# Fitting a minibinder to a dockerin domain-containing protein

A surface that mixes aromatic and aliphatic side chains with hydroxyls, amides and charges poses an awkward problem: a binder has to cover the greasy parts without stranding polar groups away from water. This site, on a dockerin domain-containing protein from a marine metagenome, spreads that mixture across strands and loops.

Target sequence: MRYLISITLILSSLFSQNEIEGRWHLVGYEDNVMYQFEDNYRYSIYSTDGNFGGLEDAGNSPNPYSIEENIITIDLFFGIIVSYQMNYRCEGQVVEFNIIEDGTTQEVLFREGYNYINNNCEEYGDLNDDGNINIFDVDMLVSYILDNSLYENGDFNQDGTLNVFDVIMLIDMIIN

Starting 64-residue minibinder: MKFRVEVTEDDDGELSVDITPEDDDDDYRVLLAAVTRSGGKIHVFADIYNEKTRRLFFLPAVLN

Predicted structure:
Amino acid sequence: MRYLISITLILSSLFSQNEIEGRWHLVGYEDNVMYQFEDNYRYSIYSTDGNFGGLEDAGNSPNPYSIEENIITIDLFFGIIVSYQMNYRCEGQVVEFNIIEDGTTQEVLFREGYNYINNNCEEYGDLNDDGNINIFDVDMLVSYILDNSLYENGDFNQDGTLNVFDVIMLIDMIIN
Amino acid sequence: MKFRVEVTEDDDGELSVDITPEDDDDDYRVLLAAVTRSGGKIHVFADIYNEKTRRLFFLPAVLN
Repeated sequence: MRYLISITLILSSLFSQNEIEGRWHLVGYEDNVMYQFEDNYRYSIYSTDGNFGGLEDAGNSPNPYSIEENIITIDLFFGIIVSYQMNYRCEGQVVEFNIIEDGTTQEVLFREGYNYINNNCEEYGDLNDDGNINIFDVDMLVSYILDNSLYENGDFNQDGTLNVFDVIMLIDMIIN
Repeated sequence: MKFRVEVTEDDDGELSVDITPEDDDDDYRVLLAAVTRSGGKIHVFADIYNEKTRRLFFLPAVLN
């Protein structure tokens, strides 16, 4: 019991420095660009196949950013500075950058490893609702298939059945 | 909306990219562009800003 409490506190501290920090996919371009926010810089990491490297693969000129309350301001260089209102959704796994003047959305980002399915905060692949997608979720999906039970968050191709194709898709999510 | 993407290679084998709108609209600026070769194709990634509307968009392109 004591040991688990210590681990939990350390992990919480590591994740709570600035909510925007970390790696984010861009909705619509999940295979091509990753934004990494670190130490007041936004890094743009590009990919041709959806496999993203670390900061060593980022462009040479990361964009400085600052945050005041829920407003992020990003220096795009060349005299262009933009500010957006950040709206976090899906327990912090999704953030919208909204135009301050009219509230319309400029872009939507979601955490690396989060399964964002268009306007849906349900976590496909997290069958035991523990916030992780791992081998325990595969075991649960197999159990639902063997019991001939339907669990909507495990039906990745949305065909109304749970079968081996859903297991293959879940395993792909874990290892990719 | 359509953009012309032109890639040139210098004598040292370095790639450069030029992105322009196909119509005569000069409100667009290319803020960041990266170009690379992968899988026998040339890939271009650009951030484009419209100075009139103050909107950003991401432009990926594949040549060949």

Every complex here is a computed model, and every outcome is predicted rather than measured. Each trial mutates the incumbent, the best binder so far, and is compared with it.

## Trial 1: L32T and L56V

L32T with L56V ranks worse. Binder Leu32 rests against target Tyr46, which threonine hardly reaches. Valine at 56 keeps the backbone hydrogen bond to target Gln106 but loses contact with target Leu76. Both shorter side chains give up packing, so either could be responsible.

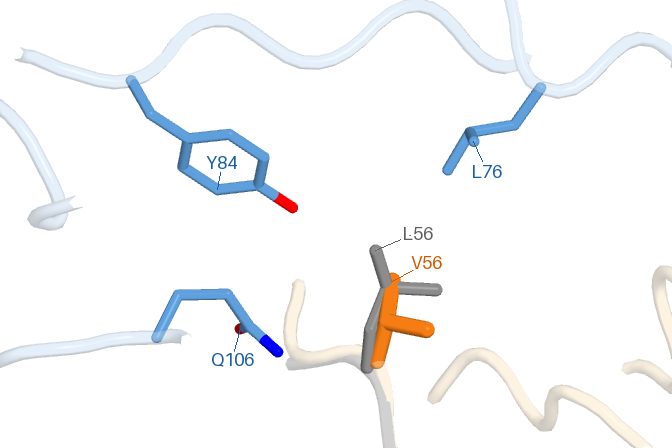
L56V beside target Leu76, Tyr84 and Gln106, with the old side chain gray, the new one orange and target residues blue. Only one of the repeated predictions is pictured each time, with dashes for its possible hydrogen bonds; the description keeps to bonds found in a majority of the models.

## Trial 2: A34M

A34M is predicted to be tolerated, ranking about the same. Methionine lies against target Tyr46 just as alanine does, and its extra length finds no new partner. The incumbent keeps alanine.

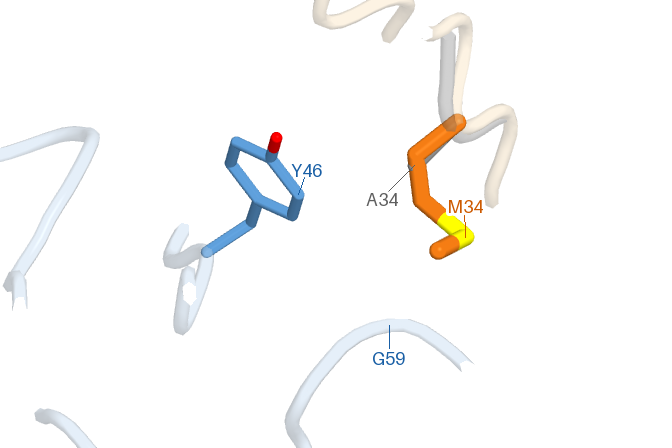
A34M with target Tyr46 and Gly59.

## Trial 3: F45S

With F45S, predicted affinity falls sharply. Binder Phe45 covers target Asn32, Tyr46, Ser47 and Thr48, whereas the serine variant cannot be placed reliably on the target. A small hydroxyl presumably cannot replace the ring's broad surface.

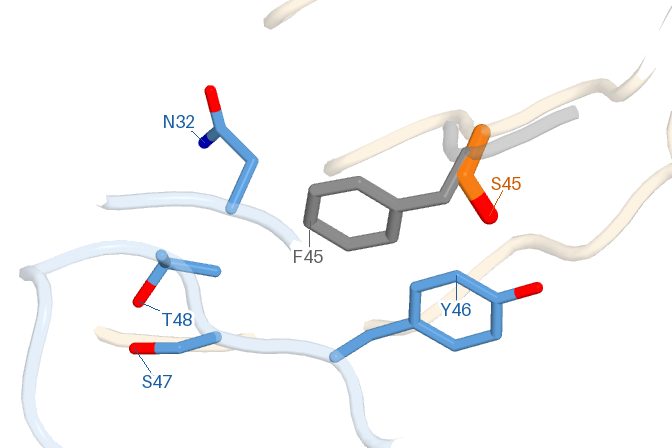
F45S laid onto the earlier design's pose, with target Asn32, Tyr46, Ser47 and Thr48.

## Trial 4: F58V

F58V ranks far worse. Binder Phe58, on strand 5, nestles among target Leu26, Tyr29, Asn32, Val33 and Tyr46. The variant has no dependable binding geometry, probably because valine leaves this largely hydrophobic patch underfilled.

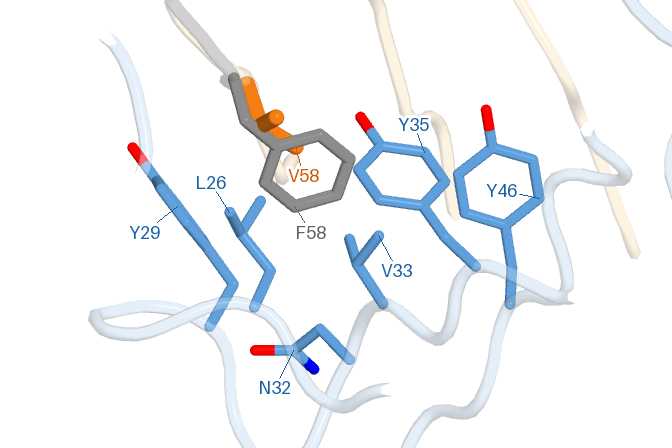
F58V among target Leu26, Tyr29, Val33 and Tyr46.

## Trial 5: D18R and L56E

D18R and L56E weaken the modelled interaction. Binder position 18 makes no persistent contact either way. Glu56 still touches target Leu76 and adds a hydrogen bond to target Tyr84, but lies near target Glu107, where repulsion may outweigh that gain. Binder Arg29 also loses its hydrogen bond to the target's Phe78 backbone.

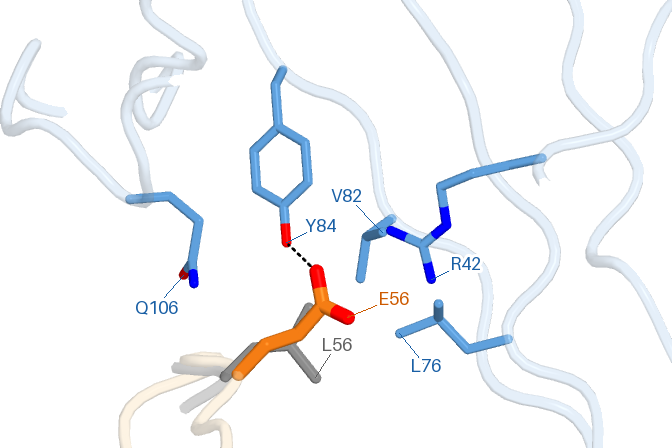
L56E with target Leu76, Tyr84 and Gln106.

## Trial 6: F45L and L56H

Combining F45L and L56H makes binding far less likely, by the model. The binder gives up the ring against target Tyr46 and puts a more polar residue at the position facing target Leu76. No trustworthy complex emerges, and the effects cannot be separated.

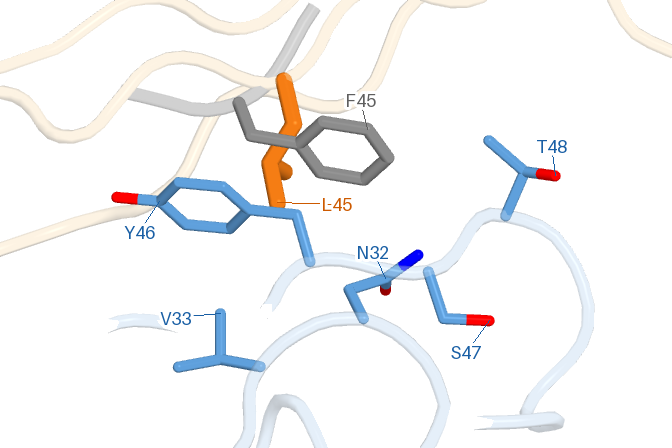
F45L with target Asn32, Tyr46, Ser47 and Thr48.

## Trial 7: L32A and F58E

L32A with F58E is predicted to be severely damaging, and the binder's placement becomes uncertain. Burying a carboxylate in place of binder Phe58 should be costly, though trimming binder Leu32 away from target Tyr46 may contribute.

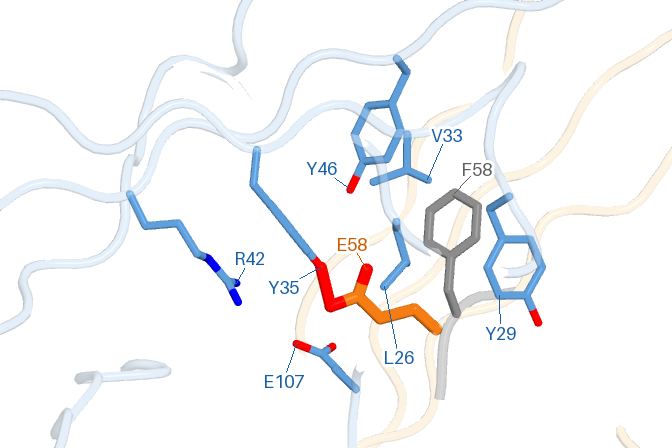
F58E among target Leu26, Tyr29, Val33 and Tyr46.

## Trial 8: L32K

L32K ranks better and becomes the incumbent. This strand 3 position trades packing against target Tyr46 for hydrogen bonds to the target's Asn63 and Ser61 backbone. Lysine's long reach and terminal donor apparently repay the cost of approaching the like charge of target Arg42.

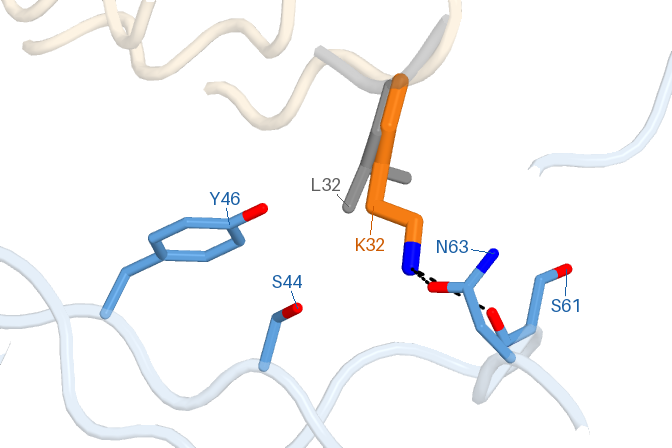
L32K with target Ser44, Tyr46, Ser61 and Asn63.

## Trial 9: A34D

A34D lowers predicted affinity. Aspartate touches target Tyr46, as alanine does, but gains no hydrogen bond, and binder Phe45 loses contact with target Ser47. In this setting the carboxylate may shed water without compensation.

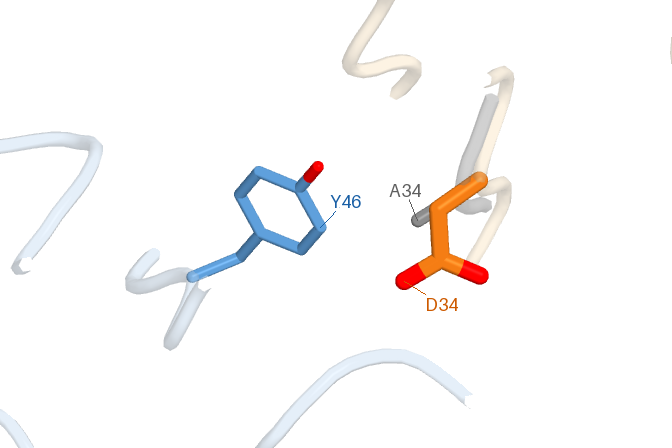
A34D beside target Tyr46.

## Trial 10: K32F

K32F ranks far worse. Phenylalanine restores packing against target Tyr46 but forfeits the hydrogen bonds to target Ser61 and Asn63, while binder Arg55 releases the target's Thr105 backbone. Polar contacts seem worth more here than hydrophobic bulk.

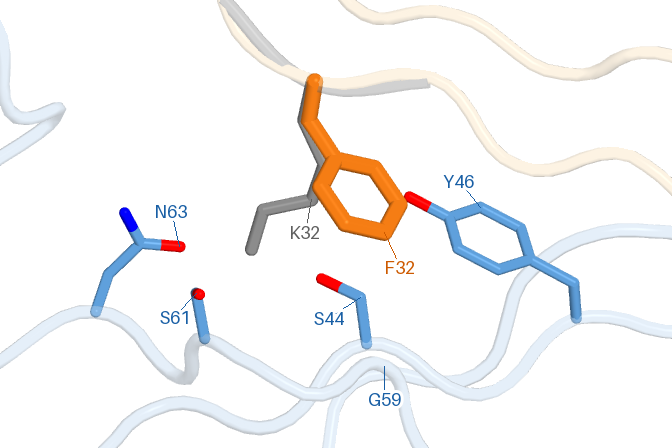
K32F with target Tyr46, Ser61 and Asn63.

## Trial 11: S38T

S38T leaves predicted affinity essentially unchanged and is not retained. Binder Ser38 hydrogen-bonds to target Thr48, whereas threonine only grazes it, suggesting that this bond contributes little.

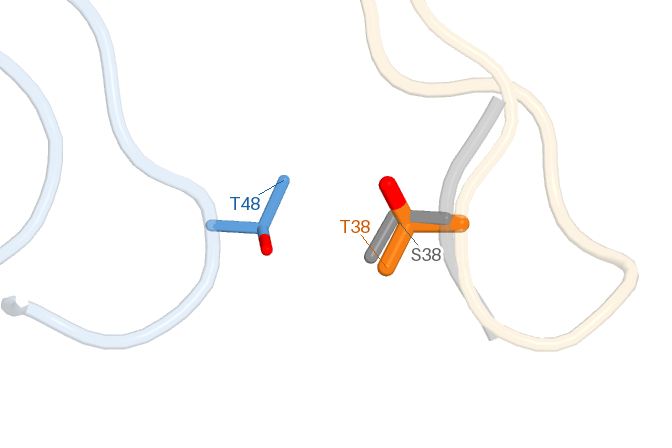
S38T beside target Thr48.

## Trial 12: R29K and L56F

With R29K and L56F, the modelled interaction gets much weaker. Binder Lys29 touches target Phe78 and Ile80 but lacks arginine's hydrogen bond to the Phe78 backbone. Binder Phe56 reaches target Val82 yet loses the backbone bond to target Gln106, and binder Arg55 lets go of target Thr104. Added packing apparently fails to cover these losses.

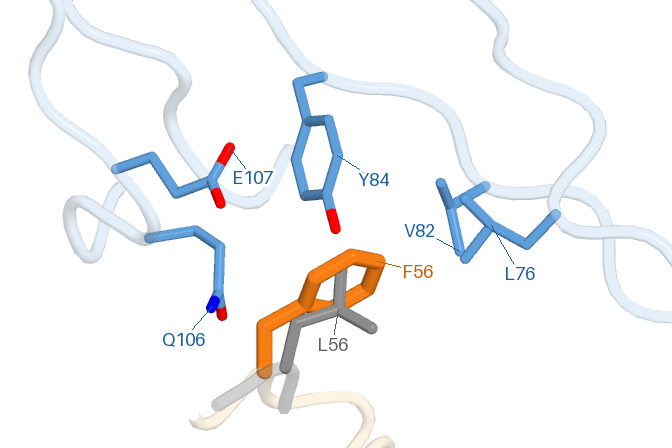
L56F with target Leu76, Val82 and Gln106.

## Trial 13: S38D and L56P

S38D with L56P is predicted to be advantageous, and both are carried forward. Binder Asp38 keeps the hydrogen bond to target Thr48. Pro56 retains packing against target Leu76 and the backbone bond to target Gln106, which proline can accept through its carbonyl.

Nearby, binder Arg55 exchanges hydrogen bonds to target Thr104 and Thr105 for a salt bridge with target Asp102 and contact with Gln106, while binder Pro60 reaches target Asn32. Proline may stiffen strand 5 helpfully, but neither mutation is tested alone.

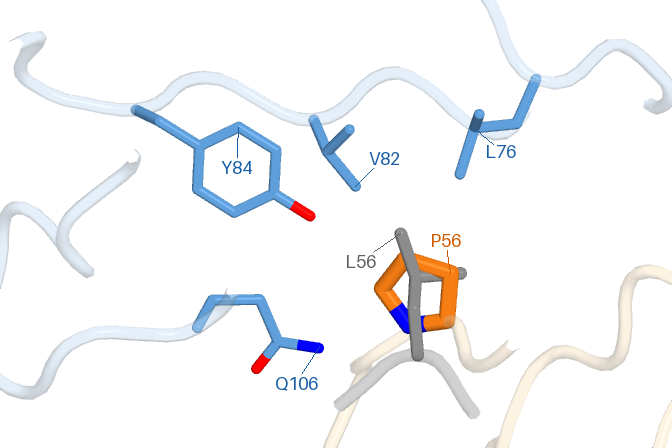
L56P with target Leu76, Tyr84 and Gln106.

## Trial 14: F58V

On the new incumbent, F58V again ranks far worse. Valine touches target Val33 and makes a backbone hydrogen bond to target Tyr29, but the ring's packing against target Leu26, Tyr29, Asn32 and Tyr46 disappears. This supports the idea that the patch needs a large side chain.

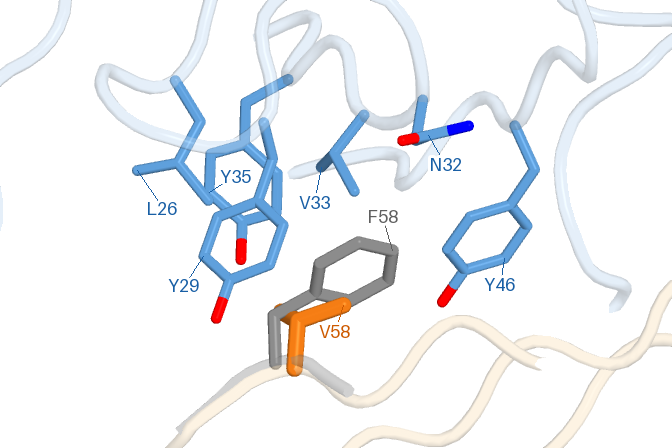
F58V with target Leu26, Tyr29, Asn32, Val33 and Tyr46.

## Trial 15: K32R and F45M

K32R and F45M together send predicted affinity steeply down. Arginine preserves the bonds to target Ser61 and Asn63 and adds contact with target Tyr46. Methionine stays on target Asn32 and Tyr46 but exchanges Ser47 for Thr48. Losing the flat ring is a plausible cause, although the contacts do not settle it.

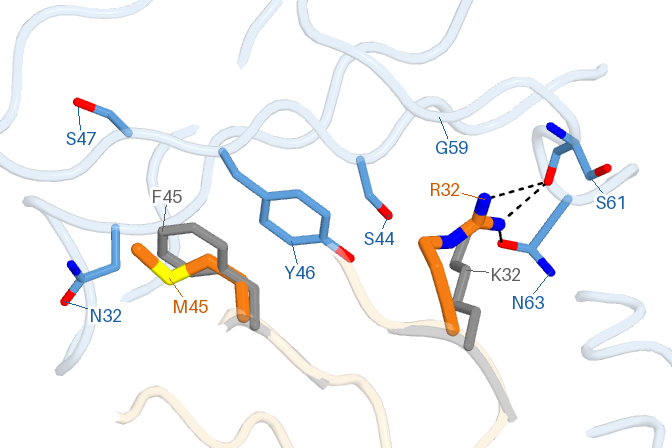
K32R and F45M with target Asn32, Tyr46, Ser47, Ser61 and Asn63.

## Trial 16: R55S and P56A

R55S with P56A is predicted to be very damaging. Serine gives up the salt bridge to target Asp102, and alanine no longer reaches target Leu76. New hydrogen bonds, from serine to target Gln106 and from the alanine backbone to target Tyr84, seem to be poor compensation.

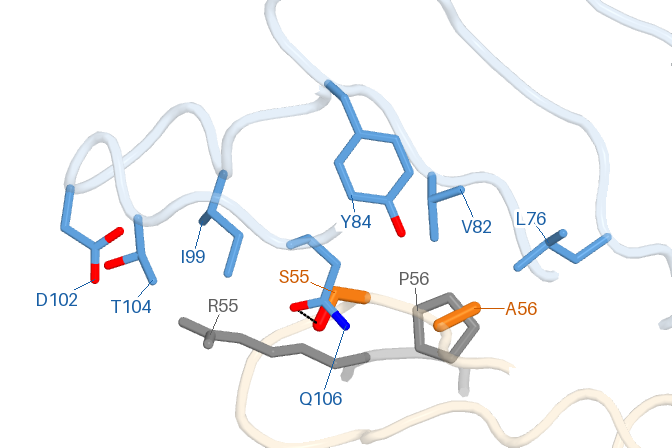
R55S and P56A with target Leu76, Tyr84, Asp102 and Gln106.

## Trial 17: H43A and D47E

H43A and D47E, both on strand 4, rank far worse together. The longer glutamate forms a salt bridge with target Arg42, which aspartate scarcely contacts in the incumbent, but alanine largely abandons histidine's packing against target Thr48. Either that loss dominates or the glutamate carries a hidden cost.

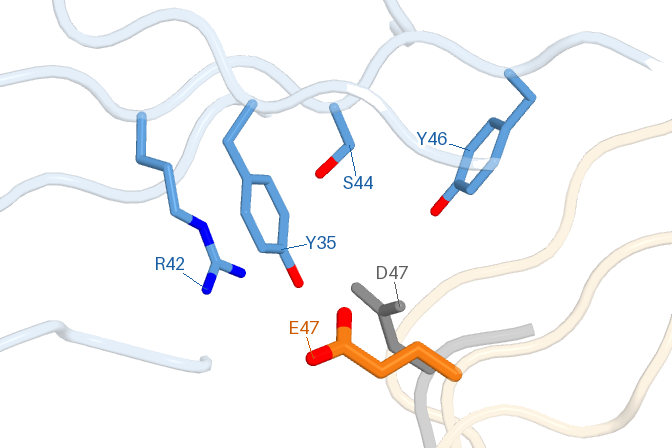
D47E with target Tyr35, Arg42, Ser44 and Tyr46.

## Trial 18: D26P and A34D

With D26P and A34D, predicted affinity rises, and both join the incumbent. Where alanine only touches target Tyr46, binder Asp34 now also hydrogen-bonds to it and to the target's Asn60 backbone, and rests against target Gly59. Binder position 26, in a loop, makes no lasting contact before or after.

A34D alone ranks worse in trial 9, where it finds no hydrogen-bond partner. The difference could come from Pro26 shaping the loop or from the mutations adopted in trial 13.

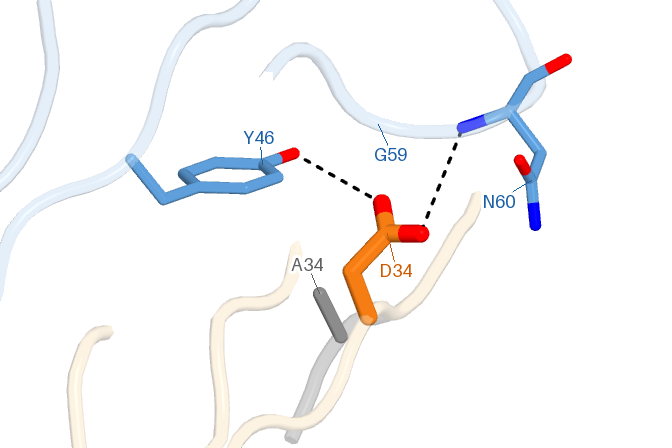
A34D with target Tyr46, Gly59 and Asn60.

## Trial 19: L31F

L31F makes the modelled interaction far weaker. The ring keeps leucine's contact with target Leu76 and adds target Phe78, but hydrogen bonds from binder Lys32 to target Ser44 and from binder Asp34 to target Tyr46 disappear. The extra bulk may displace its strand 3 neighbors.

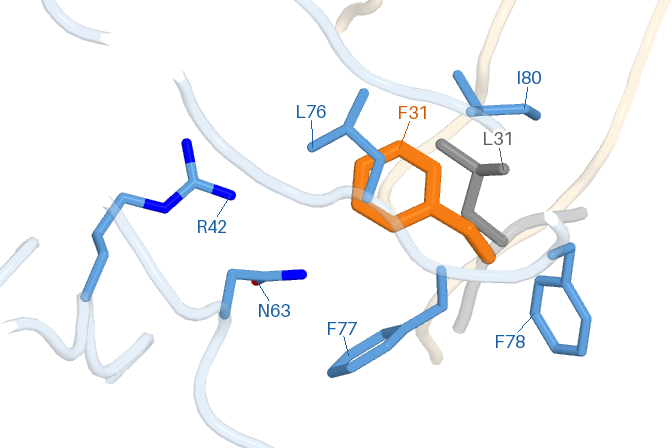
L31F with target Leu76, Phe77 and Phe78.

## The best design and what the target favors

The best design comes from trial 18. It carries D26P, L32K, A34D, S38D and L56P, ranks far better than the start, and has a confidently predicted interface.

Final sequence: MKFRVEVTEDDDGELSVDITPEDDDPDYRVLKADVTRDGGKIHVFADIYNEKTRRPFFLPAVLN

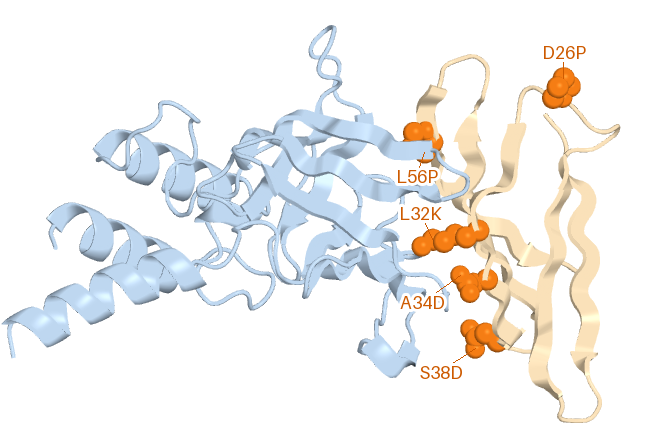
The final complex, with the target pale blue, the binder pale orange and side chains that differ from the start as orange spheres.

The predictions favor aromatic anchors around target Tyr46: binder Phe45, which also covers target Ser47, and binder Phe58, which meets target Tyr29, Asn32 and Val33. Beside them, they favor polar side chains with partners. Binder Lys32 reaches target Ser44, Ser61 and Asn63, while Asp34 appears useful only where it can form hydrogen bonds.

Against target Leu76, the models prefer moderate nonpolar bulk, as in binder Leu31 and Pro56, with the backbone bond to target Gln106 intact. Paired mutations give more tentative support to binder Arg55 against target Asp102, binder His43 against target Thr48, and binder Arg29 against target Phe78. Binder position 38 accepts several small polar residues.

By these predictions, a design should avoid shrinking either aromatic anchor, putting phenylalanine at 31 or 32, or placing a carboxylate where it lacks partners or faces another acid.